# A nanobody against a Streptomycetaceae acyl carrier protein

Target acyl carrier protein: MNHIHDEVRKFLIERGMPAEFADGDDLFAVGGLSSLMAMQIVTWVERHFDIPVRADDLRLTNFRSVESICAFIESRTSSLSVTTTGLR

Starting nanobody: QVQLQESGGGLVQAGGSLRLSCAASGSSLSGYTMGWYRQAPGKEREFVAGINENYLASYADSVKGRFTISRDNDTVYLQMNSLKPEDTAVYYCAALRLHPDVLNLMSLYWGQGTQVTVSS

Co-folded model of the target and the binder:
């Protein structure tokens, strides 16, 4: 959790989010999150954490806040450790 | 379903230029945000450039001023100038579309990749 949280916040701040946003803040409301940022978030999560983002997972609600992004990553990392099929 | 195919990669000497293309089939790129990513051996795939449906472009700091992304209805391009050995990688095209009328779902597609090798 703490490492994932820190990496997610760092990623967003490096791409223009203000350093003072809360973990529960709606990224589309507070930062003017664009489709360009949404693309970078989704593709970064998929590749950096080596988790597949399936069609059913591709929902804005999964990526709308730091809390949502971290919850998604944790649920998939725990699932991967139990059900990994060699997708790395 | 969108299928993406990159082309235009190859071997070029440092300081040279290449132009990559990413052609879509199966549907048009209307409504898609397009991106170029790259992956060198042993490294994570990294963002290079993106362009949305309104032609707003964004670039990684390492390529600003050297690379230009552009698009038309079914093709996205990456003009790469002043190439450096550090630009050596497989370059991937990506397409993202938002579906607000379907529970805010998104669609994400990747191309197969094209090799760019920059020799000194």
């Amino acid at each position: 959790m703490n490492h994932i949280h820190d990496e997610v916040r760092k990623f967003l701040i490096e791409r223009g989010m203000p350093a003072e946003f809360a973990d529960g803040d709606d990224l589309f409301a507070v930062g003017g999150l664009s489709s360009l940022m949404a693309m970078q978030i989704v593709t970064w999560v998929e590749r950096h954490f080596d988790i597949p983002v399936r069609a059913d997972d591709l929902r804005l609600t999964n990526f709308r806040s730091v809390e949502s992004i971290c919850a998604f990553i944790e649920s998939r990392t725990s699932s991967l450790s139990v059900t990994t099929t060699g997708l790395r | 379903q969108v299928q993406l195919q990159e082309s235009g990669g190859g071997l070029v000497q440092a300081g040279g230029s290449l132009r990559l293309s990413c052609a879509a089939s199966g549907s048009s790129l209307s409504g898609y945000t397009m991106g170029w990513y790259r992956q060198a051996p042993g490294k994570e795939r990294e963002f290079v450039a993106g362009i949305n449906e309104n032609y707003l472009a964004s670039y990684a700091d390492s390529v600003k001023g050297r690379f230009t992304i552009s698009r038309d209805n079914d093709t996205v391009y990456l003009q790469m100038n002043s190439l450096k050995p550090e630009d050596t990688a497989v370059y991937y095209c990506a397409a993202l579309r938002l579906h607000p009328d379907v529970l805010n779902l998104m669609s994400l597609y990747w191309g197969q990749g094209t090799q760019v090798t920059v020799s000194s």

The site was mostly helical, running along target Ser35, Leu36, Ala38, Met39, Gln40, Val42 and Thr43, beside the target's Leu58–Leu60 stretch. The nanobody's CDR3 laid Leu96, Met106 and Leu108 against this surface and made backbone hydrogen bonds to target Leu58 and Leu60. Its Thr33 hydrogen-bonded to target Ser35, while framework Tyr37, Phe47 and Trp110 met target Gln40 or Thr43.

All structures and binding effects described here were computed, not measured. Numbering is sequential along each chain, not by an antibody scheme. Every swap was in the binder, and each design was built on and compared with the current lead, initially the starting nanobody.

## Asn52Ile + Ala95Tyr + Leu103Val + Leu105Ile

These swaps weakened predicted binding. Binder Leu105 had rested on target Arg59, while the other three lay at the margins. The variant had no reliable pose, leaving the cause open.

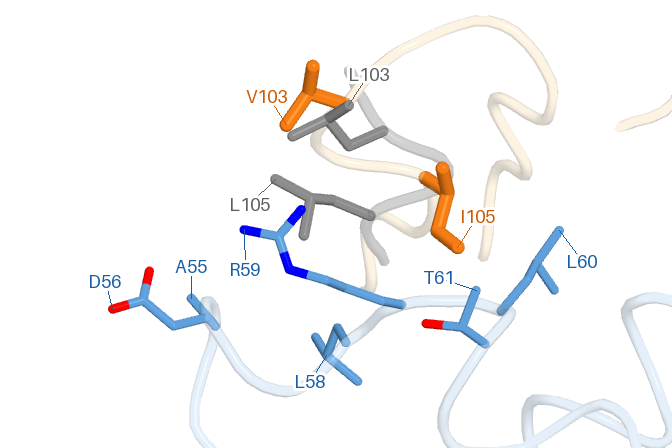
Leu105Ile and Leu103Val near target Leu58, Arg59 and Leu60, with old side chains gray, new ones orange and target residues blue. In every panel, a dashed line is a polar contact in that particular model; the discussion ignores those that don't recur across predictions.

## Leu96Ser + Ser107Pro

This variant showed greatly reduced binding in the prediction. Its placement became uncertain. Serine could hardly replace binder Leu96's hydrophobic cover over target Ala38 and Met39, and proline may have strained CDR3.

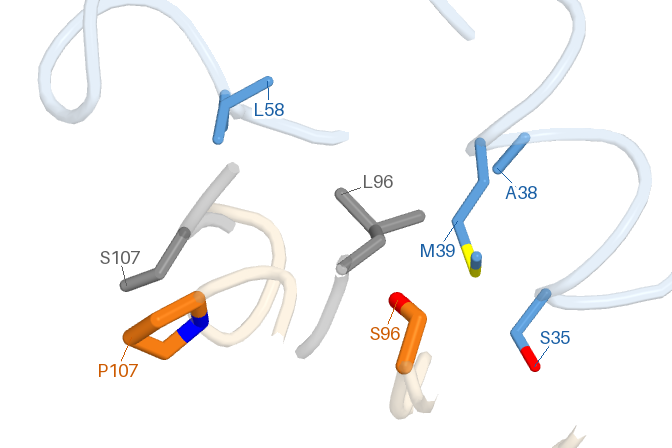
Leu96Ser and Ser107Pro near target Ala38, Met39 and Leu58.

## Gly35Leu + Leu56Tyr + Ala94Glu + Ser107Thr

This design was expected to bind far less tightly than the current lead. Binder Gly35 and Ala94 had only grazed target Met39. Bulk or charge may not have fitted there, though no dependable complex emerged to show it.

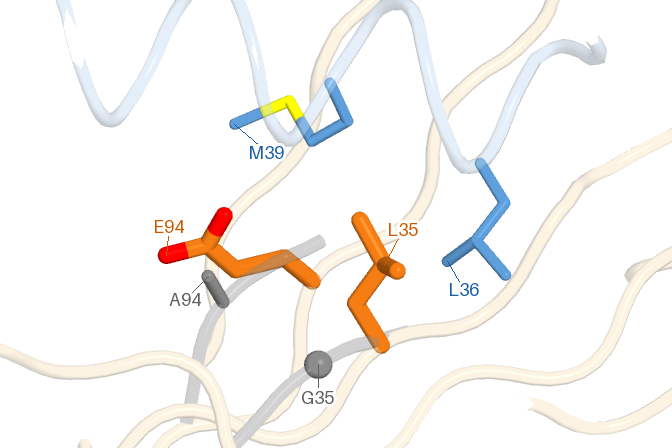
Gly35Leu and Ala94Glu near target Leu36 and Met39.

## Asn52Asp + Leu98Ile

The computed consequence was roughly preserved binding. Both positions moved in from the fringe, binder Asp52 onto target Leu36 and binder Ile98 onto target Ser35 and Leu60. However, binder Met106 and Leu108 lost their packing against target Val42 and Thr43, respectively, perhaps cancelling the gain. Neither swap was kept.

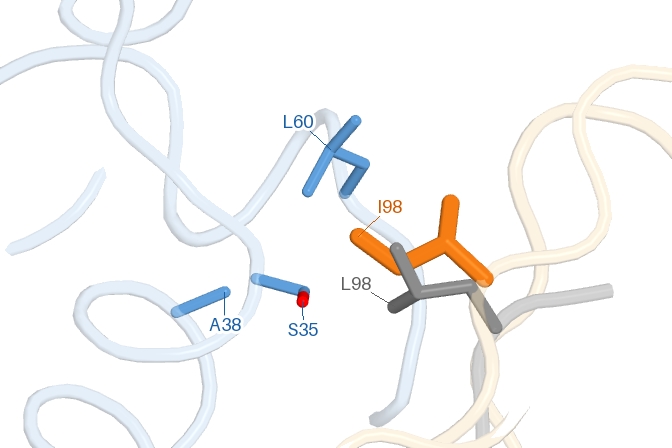
Leu98Ile near target Ser35, Ala38 and Leu60.

## Gly50Arg + Ser58Tyr

This pair sharply weakened predicted binding. Both small CDR2 residues had skimmed target Leu36. No credible pose remained, possibly because the large replacements crowded that helix.

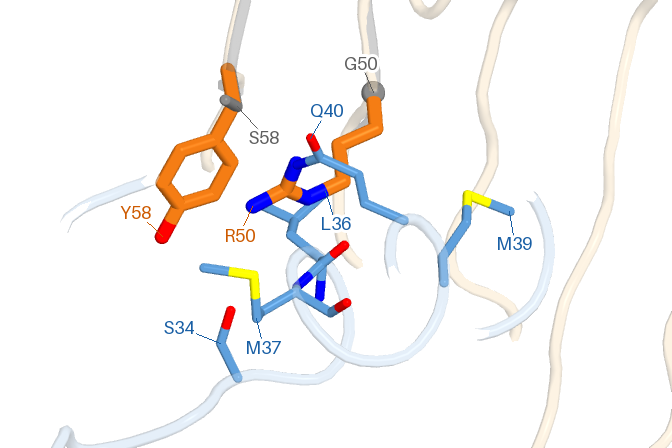
Gly50Arg and Ser58Tyr, laid onto the earlier pose, near target Leu36 and Gln40.

## Gly50Met + Leu105Trp

The variant showed much poorer modelled binding. It could not be placed with confidence. Methionine again filled a glycine's space near target Leu36, while tryptophan may have been too broad beside target Arg59.

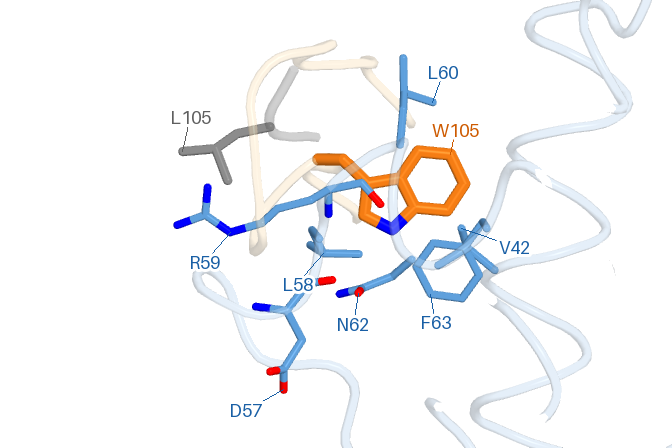
Leu105Trp, laid onto the earlier pose, near target Leu58, Arg59 and Leu60.

## Met34Leu + Asn104Asp

This design was expected to bind about as well as the current lead. Binder Asp104 retained the backbone bond and packing with target Leu60 and added a salt bridge to target Arg64, but exposed ion pairs often contribute little. Binder Leu34 stayed peripheral, and binder Leu108 slipped off target Thr43. The lead stood.

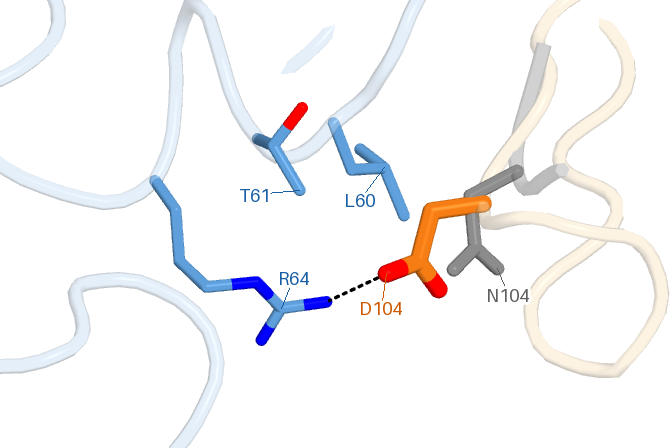
Asn104Asp near target Leu60 and Arg64.

## Leu105Ile + Leu108Asn

The predicted consequence was severely weakened binding. The binder's two leucines had lain against target Arg59 and Thr43. With the new pose unresolved, I could only suspect that polar asparagine, or isoleucine's branching near the backbone, spoiled that packing.

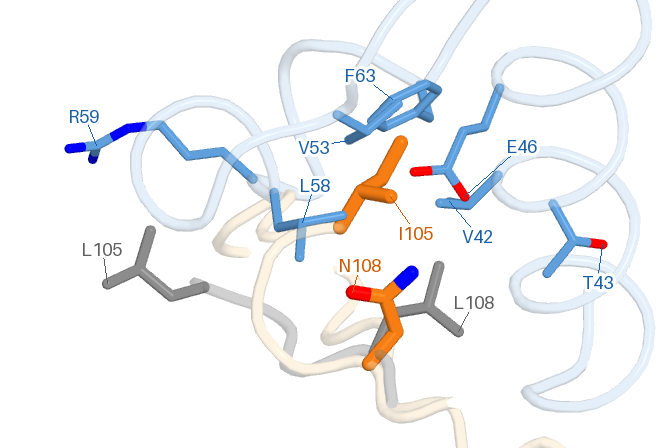
Leu105Ile and Leu108Asn, laid onto the earlier pose, near target Thr43 and Arg59.

## Ser58Asp + Leu96Phe + His99Tyr + Asn104Gly

These swaps strengthened predicted binding, and all four passed into a new lead. Binder Asp58 gained a hydrogen bond to target Gln40, and binder Phe96 covered target Ala38 and Met39 with a broader hydrophobic face. Binder Gly104 gave up packing on target Leu60 but held the backbone bond, while binder Leu98 settled against target Phe28 and Leu60. Position 99 made no lasting contact before or after. No single swap could be credited.

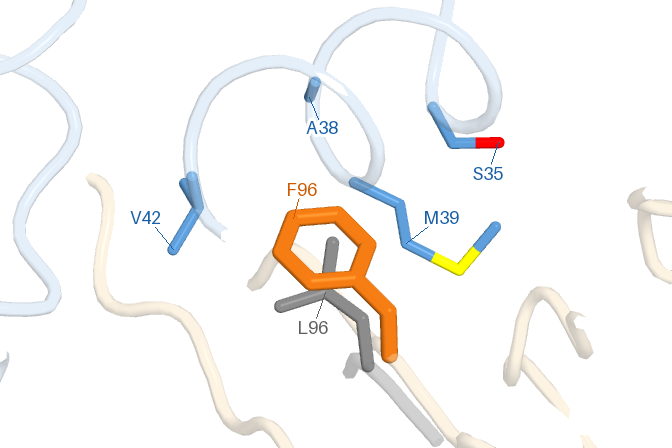
Leu96Phe near target Ala38 and Met39.

## Ile51Val + Leu98Ala + Gly104Ala + Leu108Ser

The variant showed a large drop in computed binding. No trustworthy pose survived. Shortening the binder's leucines probably uncovered target Phe28, Leu60 and Thr43, although the other swaps may have contributed.

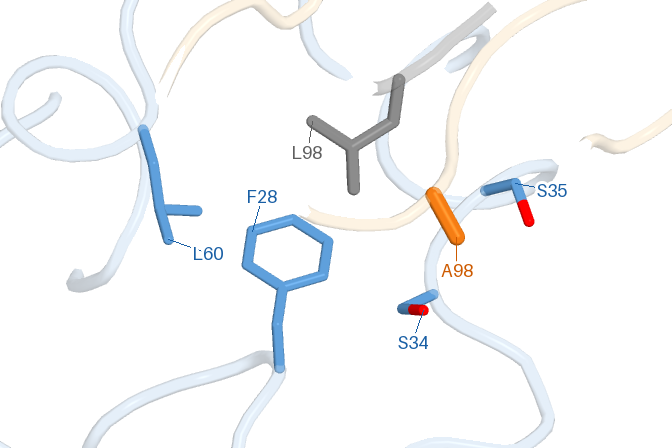
Leu98Ala near target Phe28 and Leu60.

## Thr33Tyr + Met34Val + Ile51Val + Phe96Trp

This design was predicted to bind far less tightly than the current lead. Binder Thr33 and Phe96 had both touched target Met39, and the threonine had also bonded to target Ser35. Larger rings may have overfilled that space, but the resulting geometry was uncertain.

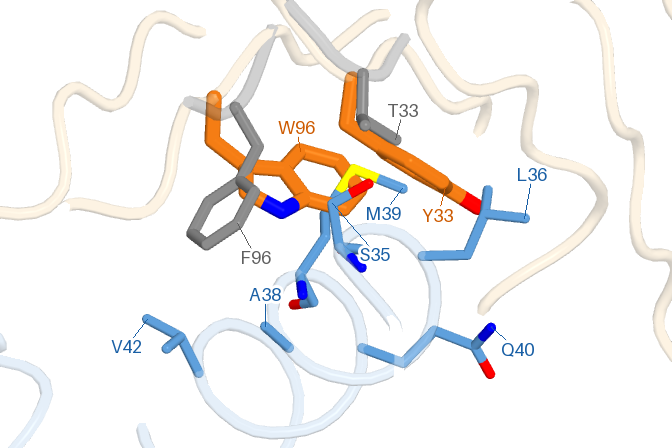
Thr33Tyr and Phe96Trp, laid onto the earlier pose, near target Ser35, Ala38 and Met39.

## Gly35Asp + Phe96Ile + Leu105Glu + Leu108Tyr

The modelled consequence was greatly weakened binding. The design found no convincing position. Aspartate introduced charge near hydrophobic target Met39, and three packing residues changed together. A glutamate where the binder had met target Arg59 did not rescue the set.

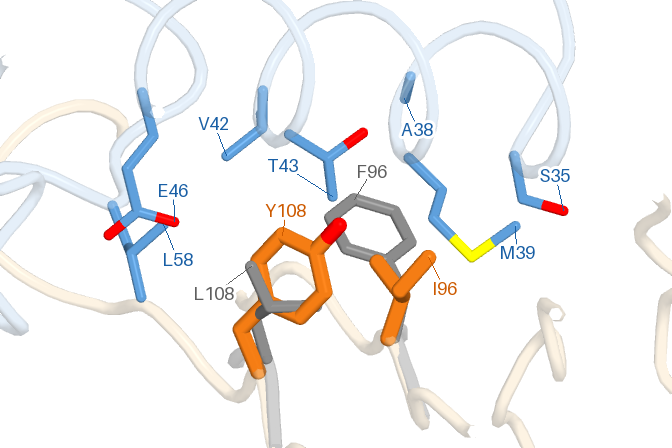
Phe96Ile and Leu108Tyr, laid onto the earlier pose, near target Met39, Val42 and Thr43.

## Thr33Ile + Leu56Asn + Asp58Gly + Gly104Ser

These swaps heavily weakened predicted binding. They removed side chains that had hydrogen-bonded to target Ser35 and Gln40 and a leucine that had lain on target Leu36. Any of these losses might explain the lack of a well-defined complex.

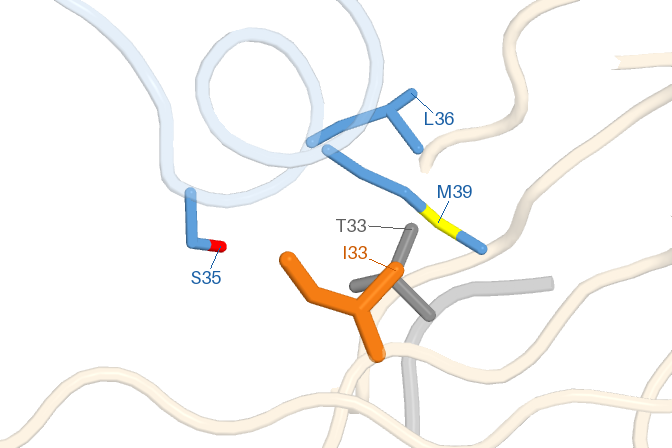
Thr33Ile near target Ser35, Leu36 and Met39.

## Leu98Ile + Leu105Tyr

The variant showed improved predicted binding and became the current lead. Binder Ile98 kept target Phe28 and Leu60 and added target Ser35. Binder Tyr105 stayed on target Arg59, whose flat guanidinium group can suit an aromatic ring, while binder Met106 lost touch with that arginine. Leu98Ile had earlier belonged to a neutral pair, so the gain may have depended on tyrosine or on the altered background.

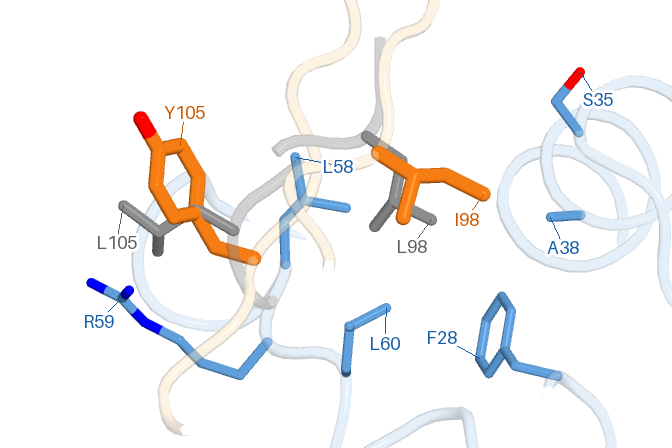
Leu98Ile and Leu105Tyr near target Phe28, Ser35, Arg59 and Leu60.

## Phe96Met + Tyr105Thr

This design was expected to bind less tightly than the current lead. Binder Met96 still covered target Ala38 and Met39, but the short Thr105 only brushed target Leu58 and Arg59. Binder Met106 regained that arginine, apparently without compensating. Losing the tyrosine's packing seemed the likelier cause, though both rings had gone.

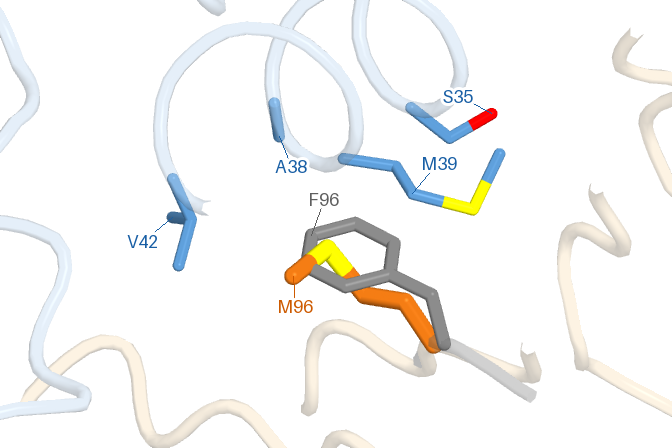
Phe96Met near target Ala38 and Met39.

## Gly50Ser + Asp58Gly + Phe96Leu + Gly104Pro

The computed consequence was much weaker binding. No firm pose emerged. Proline lacks an amide hydrogen and restricts the backbone, so it may have disrupted the pairing of binder residue 104 with target Leu60. Leucine at 96 had been tolerated originally, and binder Asp58 made only glancing contact in this lead.

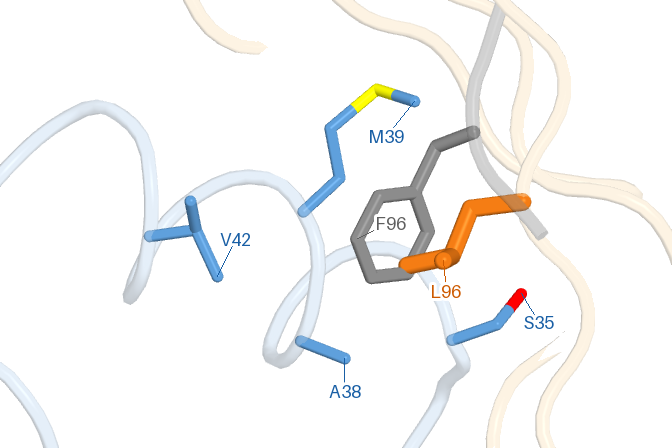
Phe96Leu near target Ala38 and Met39.

## Gly50Gln + Asn52Pro + Ile98Thr + Ser107Thr

These swaps drastically weakened predicted binding. Threonine offered less hydrophobic surface than binder Ile98 had presented to target Phe28 and Leu60, and the other three positions had been marginal contacts. Without a reliable pose, this could not be separated from a distorted CDR2.

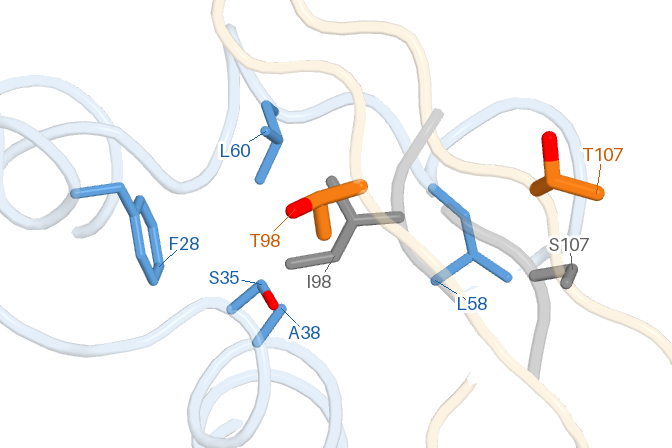
Ile98Thr and Ser107Thr near target Phe28, Leu58 and Leu60.

## Thr33Arg + Leu103Arg

The variant showed steeply reduced modelled binding. Its orientation was unresolved. One long cation replaced the compact threonine against target Ser35, Leu36 and Met39, and the other may have been repelled by target Arg59.

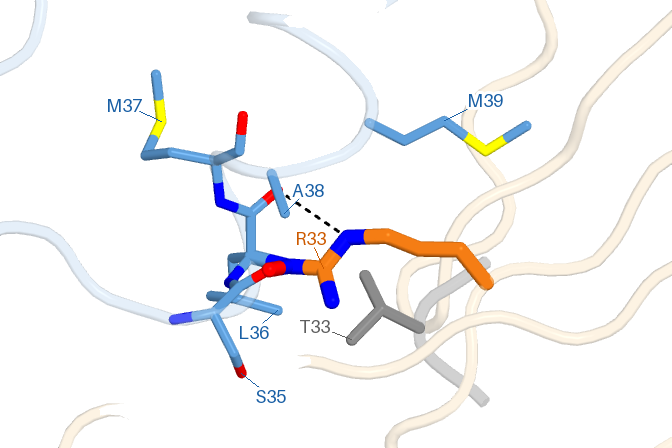
Thr33Arg near target Ser35, Leu36 and Met39.

## Leu29Ala + Asn52Asp + Val102Glu + Leu108Phe

This design was predicted to bind more tightly than the current lead, and all four swaps were kept. Binder Leu108 had packed only against target Thr43, whereas phenylalanine also reached target Met39 and Val42. The other three new residues made no persistent contact, making the ring a plausible but unproven source of the gain.

Elsewhere, binder Ile98 reached target Ala38, Pro100 met target Leu60, and Glu44 traded a hydrogen bond to target His48 for packing on target Arg47. Binder Thr33 lost its packing on target Ser35 and Met39.

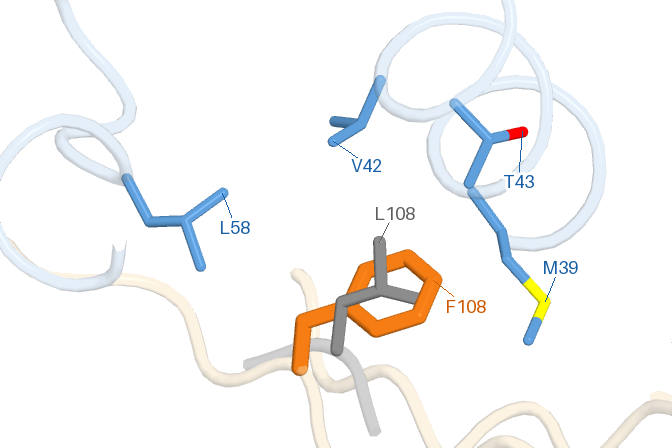
Leu108Phe near target Met39, Val42 and Thr43.

## The final design

That last design was the best overall, with a confidently modelled interface and far better predicted binding than the start. It carried Leu29Ala + Asn52Asp + Ser58Asp + Leu96Phe + Leu98Ile + His99Tyr + Val102Glu + Asn104Gly + Leu105Tyr + Leu108Phe.

Final nanobody: QVQLQESGGGLVQAGGSLRLSCAASGSSASGYTMGWYRQAPGKEREFVAGIDENYLADYADSVKGRFTISRDNDTVYLQMNSLKPEDTAVYYCAAFRIYPDELGYMSFYWGQGTQVTVSS

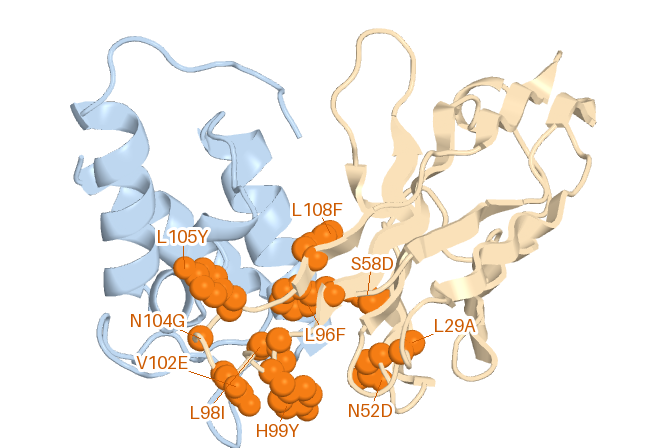
The final complex, with the target pale blue, the binder pale orange and side chains that differ from the start as orange spheres.

## What this target wants from a binder

The predictions favored a largely hydrophobic CDR3. Binder Phe96 and Phe108 covered target Ala38, Met39, Val42 and Thr43, with Ile98 beside target Phe28 and Met106 against target Leu58, Leu60 and Phe63. Binder Tyr105 packed against target Asp56 and Arg59 and hydrogen-bonded to the arginine. The backbones of binder Gly104 and Met106 paired with target Leu60 and Leu58.

Around this core, the models favored hydrogen-bonding side chains: binder Thr33 to target Ser35, Asp58 to target Gln40, and Tyr37 to target Thr43. Framework Phe47 and Trp110 added packing.

The predictions disfavored designs that replaced binder Thr33, Gly35 or Gly50, put small or polar residues at 96, 98 or 108, or introduced proline at 52, 104 or 107. Larger rings were no general answer, since designs with tryptophan at 96 or 105, or tyrosine at 108, fared badly. Every swap came with others, so these preferences remain inferences from combinations.